Substitutions in an antibody Fv against an Enterococcus EIIA protein

The target, the lactose-specific EIIA component of the Enterococcus PTS system: MMGFQIIGVAGDAFDYFFEGARLYLTDEKEAAEESIKAGQALLAQVHTLQTKLIQAEANEEEVPYSVIMSHAQDHLTIAISWGRYCELLLQGGNVHA

The starting Fv: VH: EVQLVESGGGLVQPGKSLKLSCEASGFFLGIYSMHWVRQAPGRGLESVAYINRYSSDIKYADAVKGRFTVSRDNAKNLLFLQMNILKSEDTAMYYCARDLFVLEYWGQGTMVTVSS VL: DIQMTQSPSSLPASLGDRVTINCQASQDIDVFLNWYQQKPGKAPKLLIYYADELADGVPSRFSGSGSGRDSSFTISSLESEDIGSYYCQQSDQLPFTFGPGTKLEIK

A model of the two together, with the target as the first chain:
Amino acid sequence: MMGFQIIGVAGDAFDYFFEGARLYLTDEKEAAEESIKAGQALLAQVHTLQTKLIQAEANEEEVPYSVIMSHAQDHLTIAISWGRYCELLLQGGNVHA
Amino acid sequence: EVQLVESGGGLVQPGKSLKLSCEASGFFLGIYSMHWVRQAPGRGLESVAYINRYSSDIKYADAVKGRFTVSRDNAKNLLFLQMNILKSEDTAMYYCARDLFVLEYWGQGTMVTVSS
Amino acid sequence: DIQMTQSPSSLPASLGDRVTINCQASQDIDVFLNWYQQKPGKAPKLLIYYADELADGVPSRFSGSGSGRDSSFTISSLESEDIGSYYCQQSDQLPFTFGPGTKLEIK
Repeated sequence: MMGFQIIGVAGDAFDYFFEGARLYLTDEKEAAEESIKAGQALLAQVHTLQTKLIQAEANEEEVPYSVIMSHAQDHLTIAISWGRYCELLLQGGNVHA
Repeated sequence: EVQLVESGGGLVQPGKSLKLSCEASGFFLGIYSMHWVRQAPGRGLESVAYINRYSSDIKYADAVKGRFTVSRDNAKNLLFLQMNILKSEDTAMYYCARDLFVLEYWGQGTMVTVSS
Repeated sequence: DIQMTQSPSSLPASLGDRVTINCQASQDIDVFLNWYQQKPGKAPKLLIYYADELADGVPSRFSGSGSGRDSSFTISSLESEDIGSYYCQQSDQLPFTFGPGTKLEIK
């Protein structure tokens, strides 16, 4: 089911961003960058899945609306927000350990 | 560069055990979920085991449940497959592969032959 | 486990031909279907993911389509380096499962 997969991939993207931030704050910058890039790759995959869903709706007649699909959008929003936070972390402030 | 190198294969008698290793270089293994995939000579690909990055979600193919154990040592960049009670049908090339919802990076494999 | 089938199992074709390989899953897998190429003695190489997305560096003569239970893989104009075996693989459920493979031969 597309909704469960979107929840899974978006949730993993969030986990990668969260771990990336944690690694950055513990001065493990190479691992942090790798974790954030993994999160960004998964976010791009979720976007691809959402685009396929939108195109199916536009071309077919029915894409089921459900509580699961609404919940999937919440997971995506959280992942996007954390992705933007991680971009700010990598662009840097003058945070020194 | 991303590299995966399997080792520990060889010739072994039925009922015996063997432990495979997969060493990652060029990336942090602990960031990724990992798979073991095997291929019997002249045959297709068959998933064997999955382990997520935290070792909190582990899956096995039905044919190996109860006999094989996947594990990882993220600090050493190593993935393992403990194979117990080996059978002739376990004869295969064993690959490790890195998971980010696609299996883009694979090792070259290590050959396991189970023969009396 | 989700069972995968492929047809044909062996596919002789001439250079320049349009080649199509079909894949079927035992249950609905939406778009969670990948395609791999394997050359003799080598590890598999990812070509297509999410049914129709080209992996990085994969020539545009390769394409995929489908959703649900049925997917297909196409080479628009066969080249000599395309010899090898092709596998579909579902990524909807763990453990991931592969089709039995299609051996593509130039003749």

The site is mostly helical. The heavy chain (HC) meets the region around Y16, E34 and L42, while the light chain (LC) covers the N-terminus and Q45 to K52. Binder residues always carry HC or LC, and unprefixed residues are the target's. Numbering is sequential along each chain.

Every structure and binding outcome here comes from computation, not experiment. Each mutant is made from, and compared with, the baseline, meaning the best design so far.

What does LC D92→L do in CDR-L3?

Prediction: Affinity is about unchanged. Leucine loses aspartate's side-chain hydrogen bond to Q5, keeps the backbone one and packs against M1 and Q5. LC D28 also reaches M1, while LC D30 loses its bond there. Gains and losses may cancel.

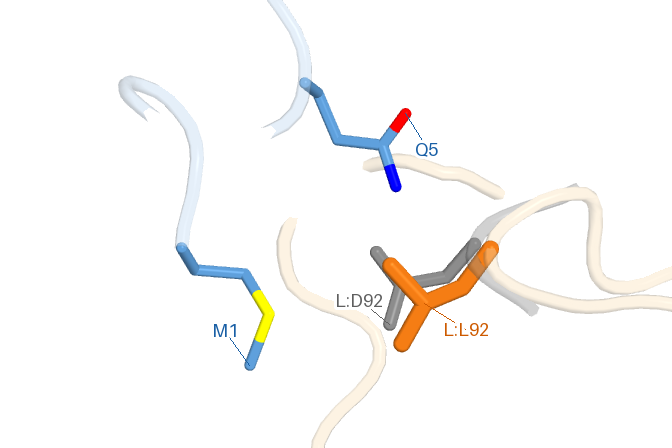
LC D92→L beside M1 and Q5, with the old side chain gray, the new one orange and target residues blue. Here and below, any dashes link polar atoms that lie close in one sampled model; the description keeps to bonds found in a majority of the models.

What about LC D92→S at the same position?

Prediction: The modelled interface holds level. Serine makes no lasting target contact, so both hydrogen bonds to Q5 appear dispensable.

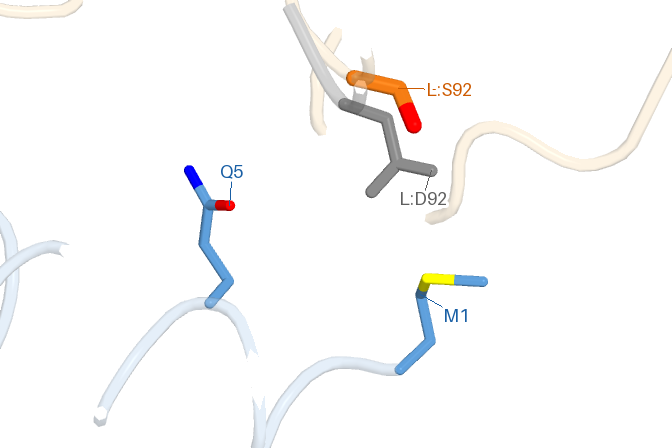
LC D92→S with M1 and Q5.

How does HC F101→M fare in CDR-H3?

Prediction: Little change is expected. Phenylalanine lies against V9, D12 and L42, and methionine against L42 and Q45. A flexible hydrophobic side chain seems an adequate substitute for the ring.

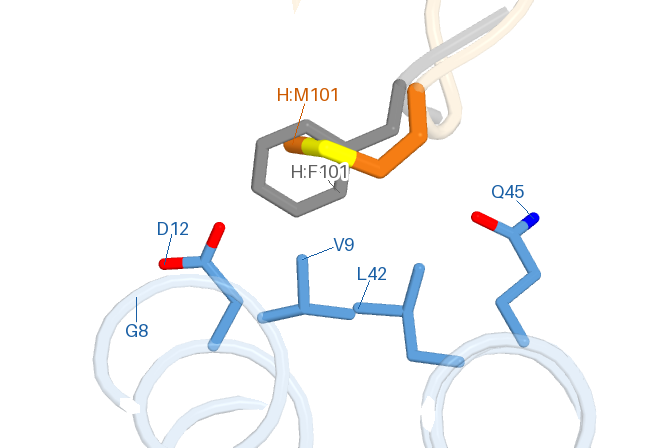
HC F101→M with V9, D12, L42 and Q45.

What follows from LC F32→M in CDR-L1?

Prediction: Affinity stays roughly where it is. Of the ring's partners, M2, Q5 and L49, methionine keeps only Q5, and LC D92 loses its backbone bond to Q5. The contacts do not explain why these losses cost so little.

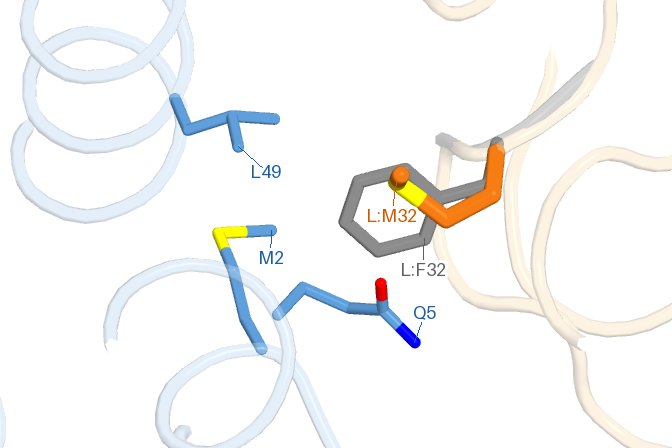
LC F32→M with M2, Q5 and L49.

What is the effect of HC Y32→G in CDR-H1?

Prediction: The modelled interface deteriorates. Tyrosine packs against E34 and hydrogen-bonds to it, whereas glycine only grazes D12. The pose shifts: HC F28 loses E30, A31 and its backbone bond to E34. New contacts from HC I31 to D12 and D15, and a salt bridge from HC R53 to D12, do not compensate.

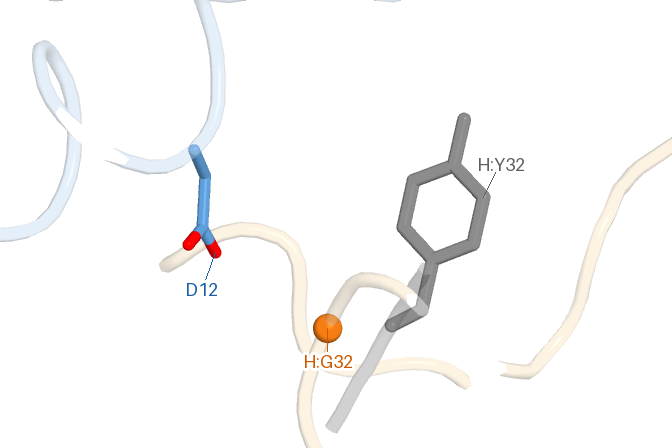
HC Y32→G near D12, with the old binder superimposed on the new pose.

How does CDR-H3 respond to HC L100→D?

Prediction: Affinity decreases sharply. Leucine nestles among Y16, A38 and L42, with a backbone hydrogen bond to Q45. The aspartate mutant cannot be placed reliably on the target. A likely cause is the cost of burying a charge in this nonpolar patch.

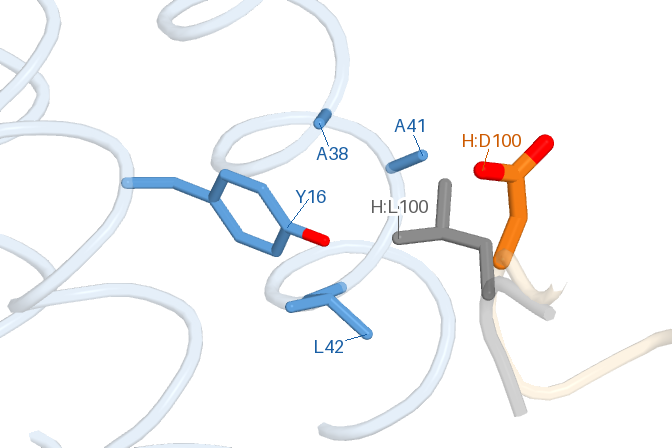
HC L100→D with Y16, A38, A41 and L42.

What happens with HC F28→Y in CDR-H1?

Prediction: The substitution is expected to be neutral. Both rings rest on E30, A31 and E34, and the backbone bond to E34 remains. The added hydroxyl finds no target partner.

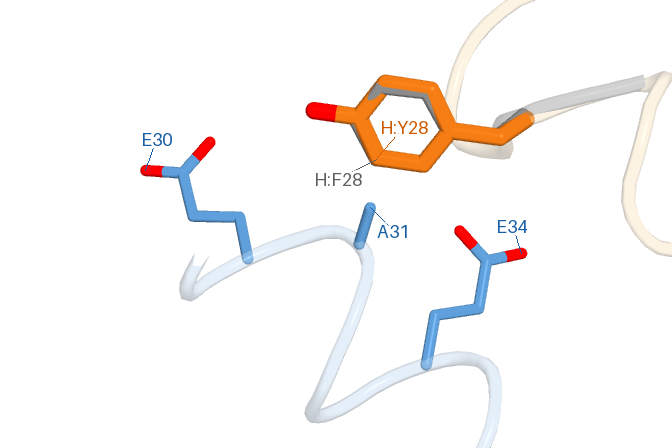
HC F28→Y with E30, A31 and E34.

Where does HC Y32→T leave the design?

Prediction: It is expected to hurt. Threonine loses E34 and merely brushes Y16, and HC F28 sheds the same contacts as in the glycine mutant. A hydroxyl alone is evidently insufficient. Tyrosine's length and ring probably both reach E34 and steady the loop.

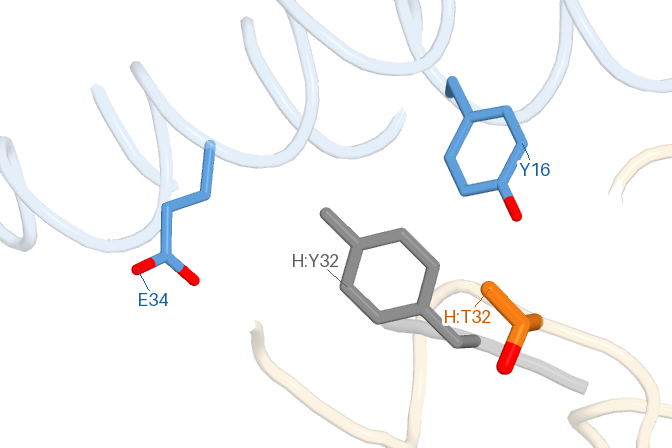
HC Y32→T with Y16 and E34.

And what of HC F28→H?

Prediction: Affinity increases. Histidine gives up packing on E30 but keeps A31, E34 and the backbone bond, and adds a side-chain hydrogen bond to E34. Its ring nitrogen can donate to the carboxylate, a bond neither phenylalanine nor tyrosine makes here, which plausibly explains the gain. This mutant becomes the baseline.

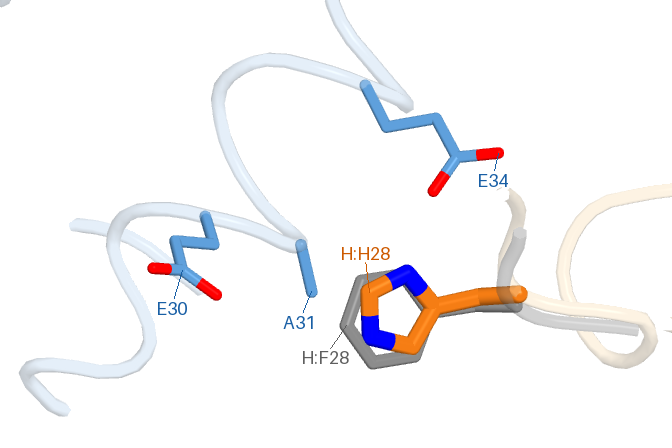
HC F28→H with E30, A31 and E34.

What does HC G30→K do in the same loop?

Prediction: The modelled interface improves. Glycine has no stable target contact, while lysine forms a salt bridge with E28, in a target loop. A long, positive side chain seems well matched to this acidic edge. The baseline now carries HC F28→H + HC G30→K.

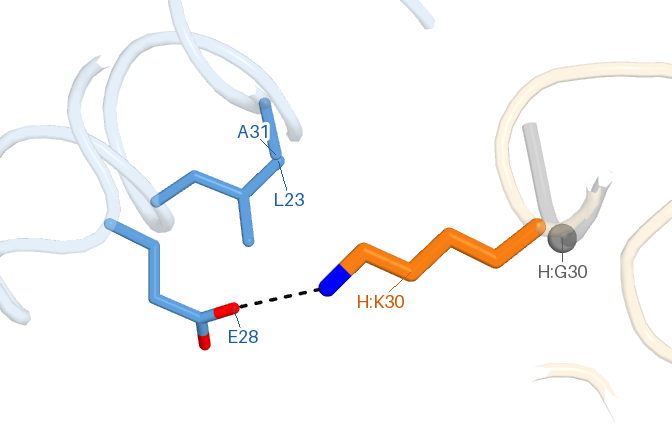
HC G30→K with L23, E28 and A31.

How does HC L100→D behave on this baseline?

Prediction: Affinity again decreases steeply. Packing against Y16, A38 and L42 gives way to a glancing contact with Q45. HC I31 loses its backbone bond to Y16, LC V31 leaves M2, and LC E53 stops packing on K52. New hydrogen bonds, from HC R53 to the D15 backbone and LC Y50 to Q45, cannot offset what looks like the loss of a hydrophobic anchor.

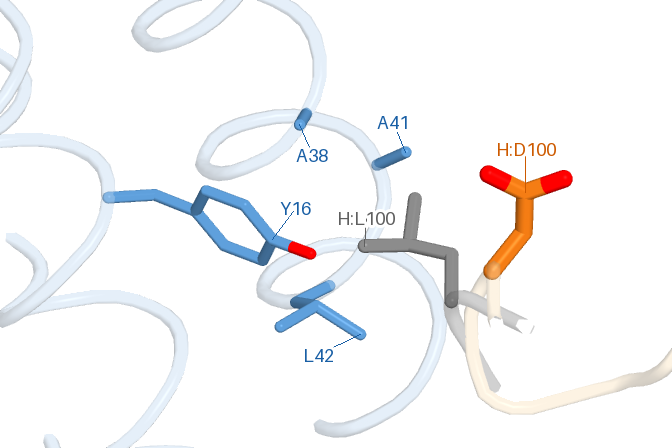
HC L100→D with Y16, A38, A41 and L42.

What comes of LC D30→A in CDR-L1?

Prediction: This substitution is expected to hurt. Aspartate packs against M1 and M2 and hydrogen-bonds to their backbone, whereas alanine holds neither. HC L100 regains its bond to Q45, and HC F101 moves from Q45 to V9 and D12, without making up the loss. The carboxylate probably secures the target's N-terminus.

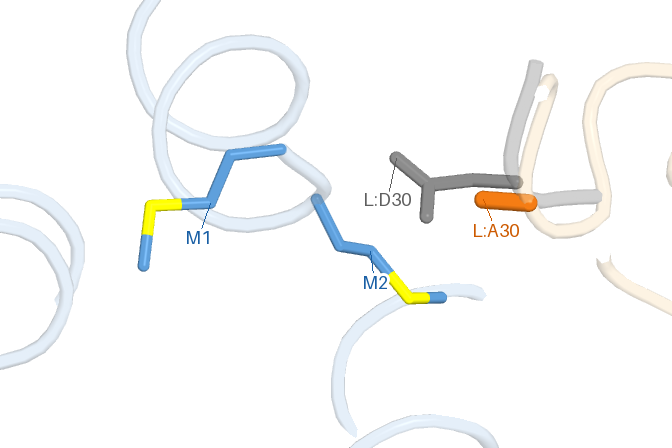
LC D30→A with M1 and M2.

How does HC F101→Y compare?

Prediction: Affinity is essentially the same. Phenylalanine on this baseline touches L42 and Q45. Tyrosine packs against V9, D12 and L42 and hydrogen-bonds to D12. HC L100 and LC Y50 gain bonds to Q45, while LC E53 loses packing on K52. The extra bonds bring no net benefit, perhaps because they only replace bonds to water.

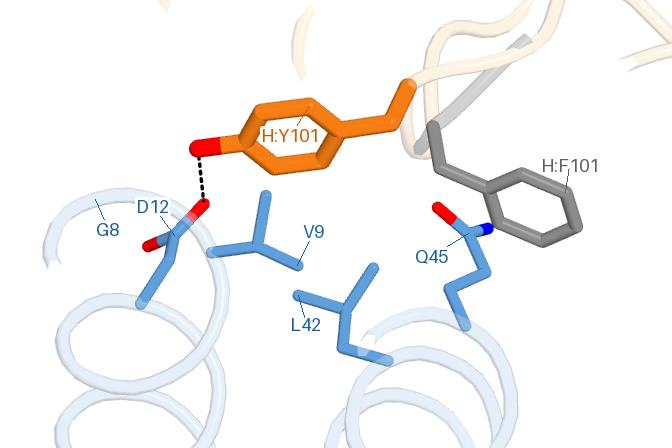
HC F101→Y with V9, D12, L42 and Q45.

What is the result of LC Y50→F in CDR-L2?

Prediction: The modelled interface neither improves nor deteriorates appreciably. The ring still lies against Q45 and L49. A backbone hydrogen bond with K52 disappears, and LC Y49 now touches Q45. The hydroxyl appears optional.

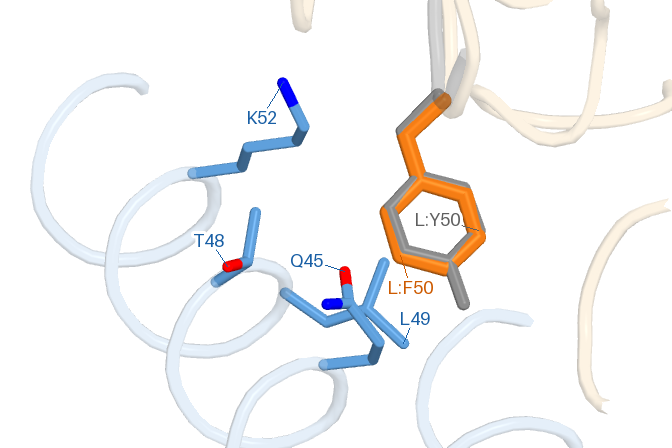
LC Y50→F with Q45, T48, L49 and K52.

What does HC L100→P do?

Prediction: Affinity decreases. Proline keeps Y16 but loses A38 and L42. HC I31 leaves E34 and LC V31 leaves M2, although HC R53 gains a bond to the D15 backbone. Proline is nonpolar but probably too short to fill the patch, and it may also constrain the loop.

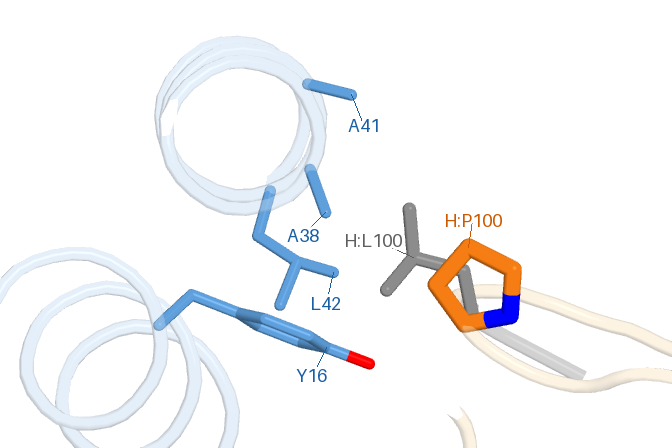
HC L100→P with Y16, A38, A41 and L42.

The best design overall is HC F28→H + HC G30→K. Its predicted affinity exceeds that of the starting Fv, and its modelled interface carries moderate confidence.

Its sequence: VH: EVQLVESGGGLVQPGKSLKLSCEASGFHLKIYSMHWVRQAPGRGLESVAYINRYSSDIKYADAVKGRFTVSRDNAKNLLFLQMNILKSEDTAMYYCARDLFVLEYWGQGTMVTVSS VL: DIQMTQSPSSLPASLGDRVTINCQASQDIDVFLNWYQQKPGKAPKLLIYYADELADGVPSRFSGSGSGRDSSFTISSLESEDIGSYYCQQSDQLPFTFGPGTKLEIK

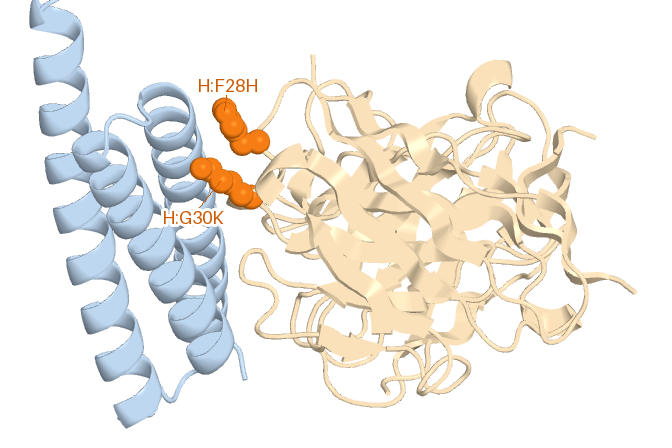
The whole final complex, with the target pale blue, the binder pale orange and side chains that differ from the start as orange spheres.

The predictions favor three anchors: leucine at HC 100 against Y16, A38 and L42; tyrosine at HC 32 reaching E34; and aspartate at LC 30 holding the backbone of M1 and M2. Along the target's acidic edge, they favor a hydrogen-bonding histidine at HC 28 for E34 and a positive lysine at HC 30 for E28.

Other positions look more permissive. HC 101 accepts phenylalanine, methionine or tyrosine beside L42, LC 32 accepts methionine, LC 50 accepts phenylalanine, and LC 92 accepts leucine or serine. The salt bridges from LC D52 and LC E53 to K52 remain untested. The changes to avoid, on these predictions, are a negative charge or proline at HC 100, a small residue at HC 32, and trimming LC 30 to alanine.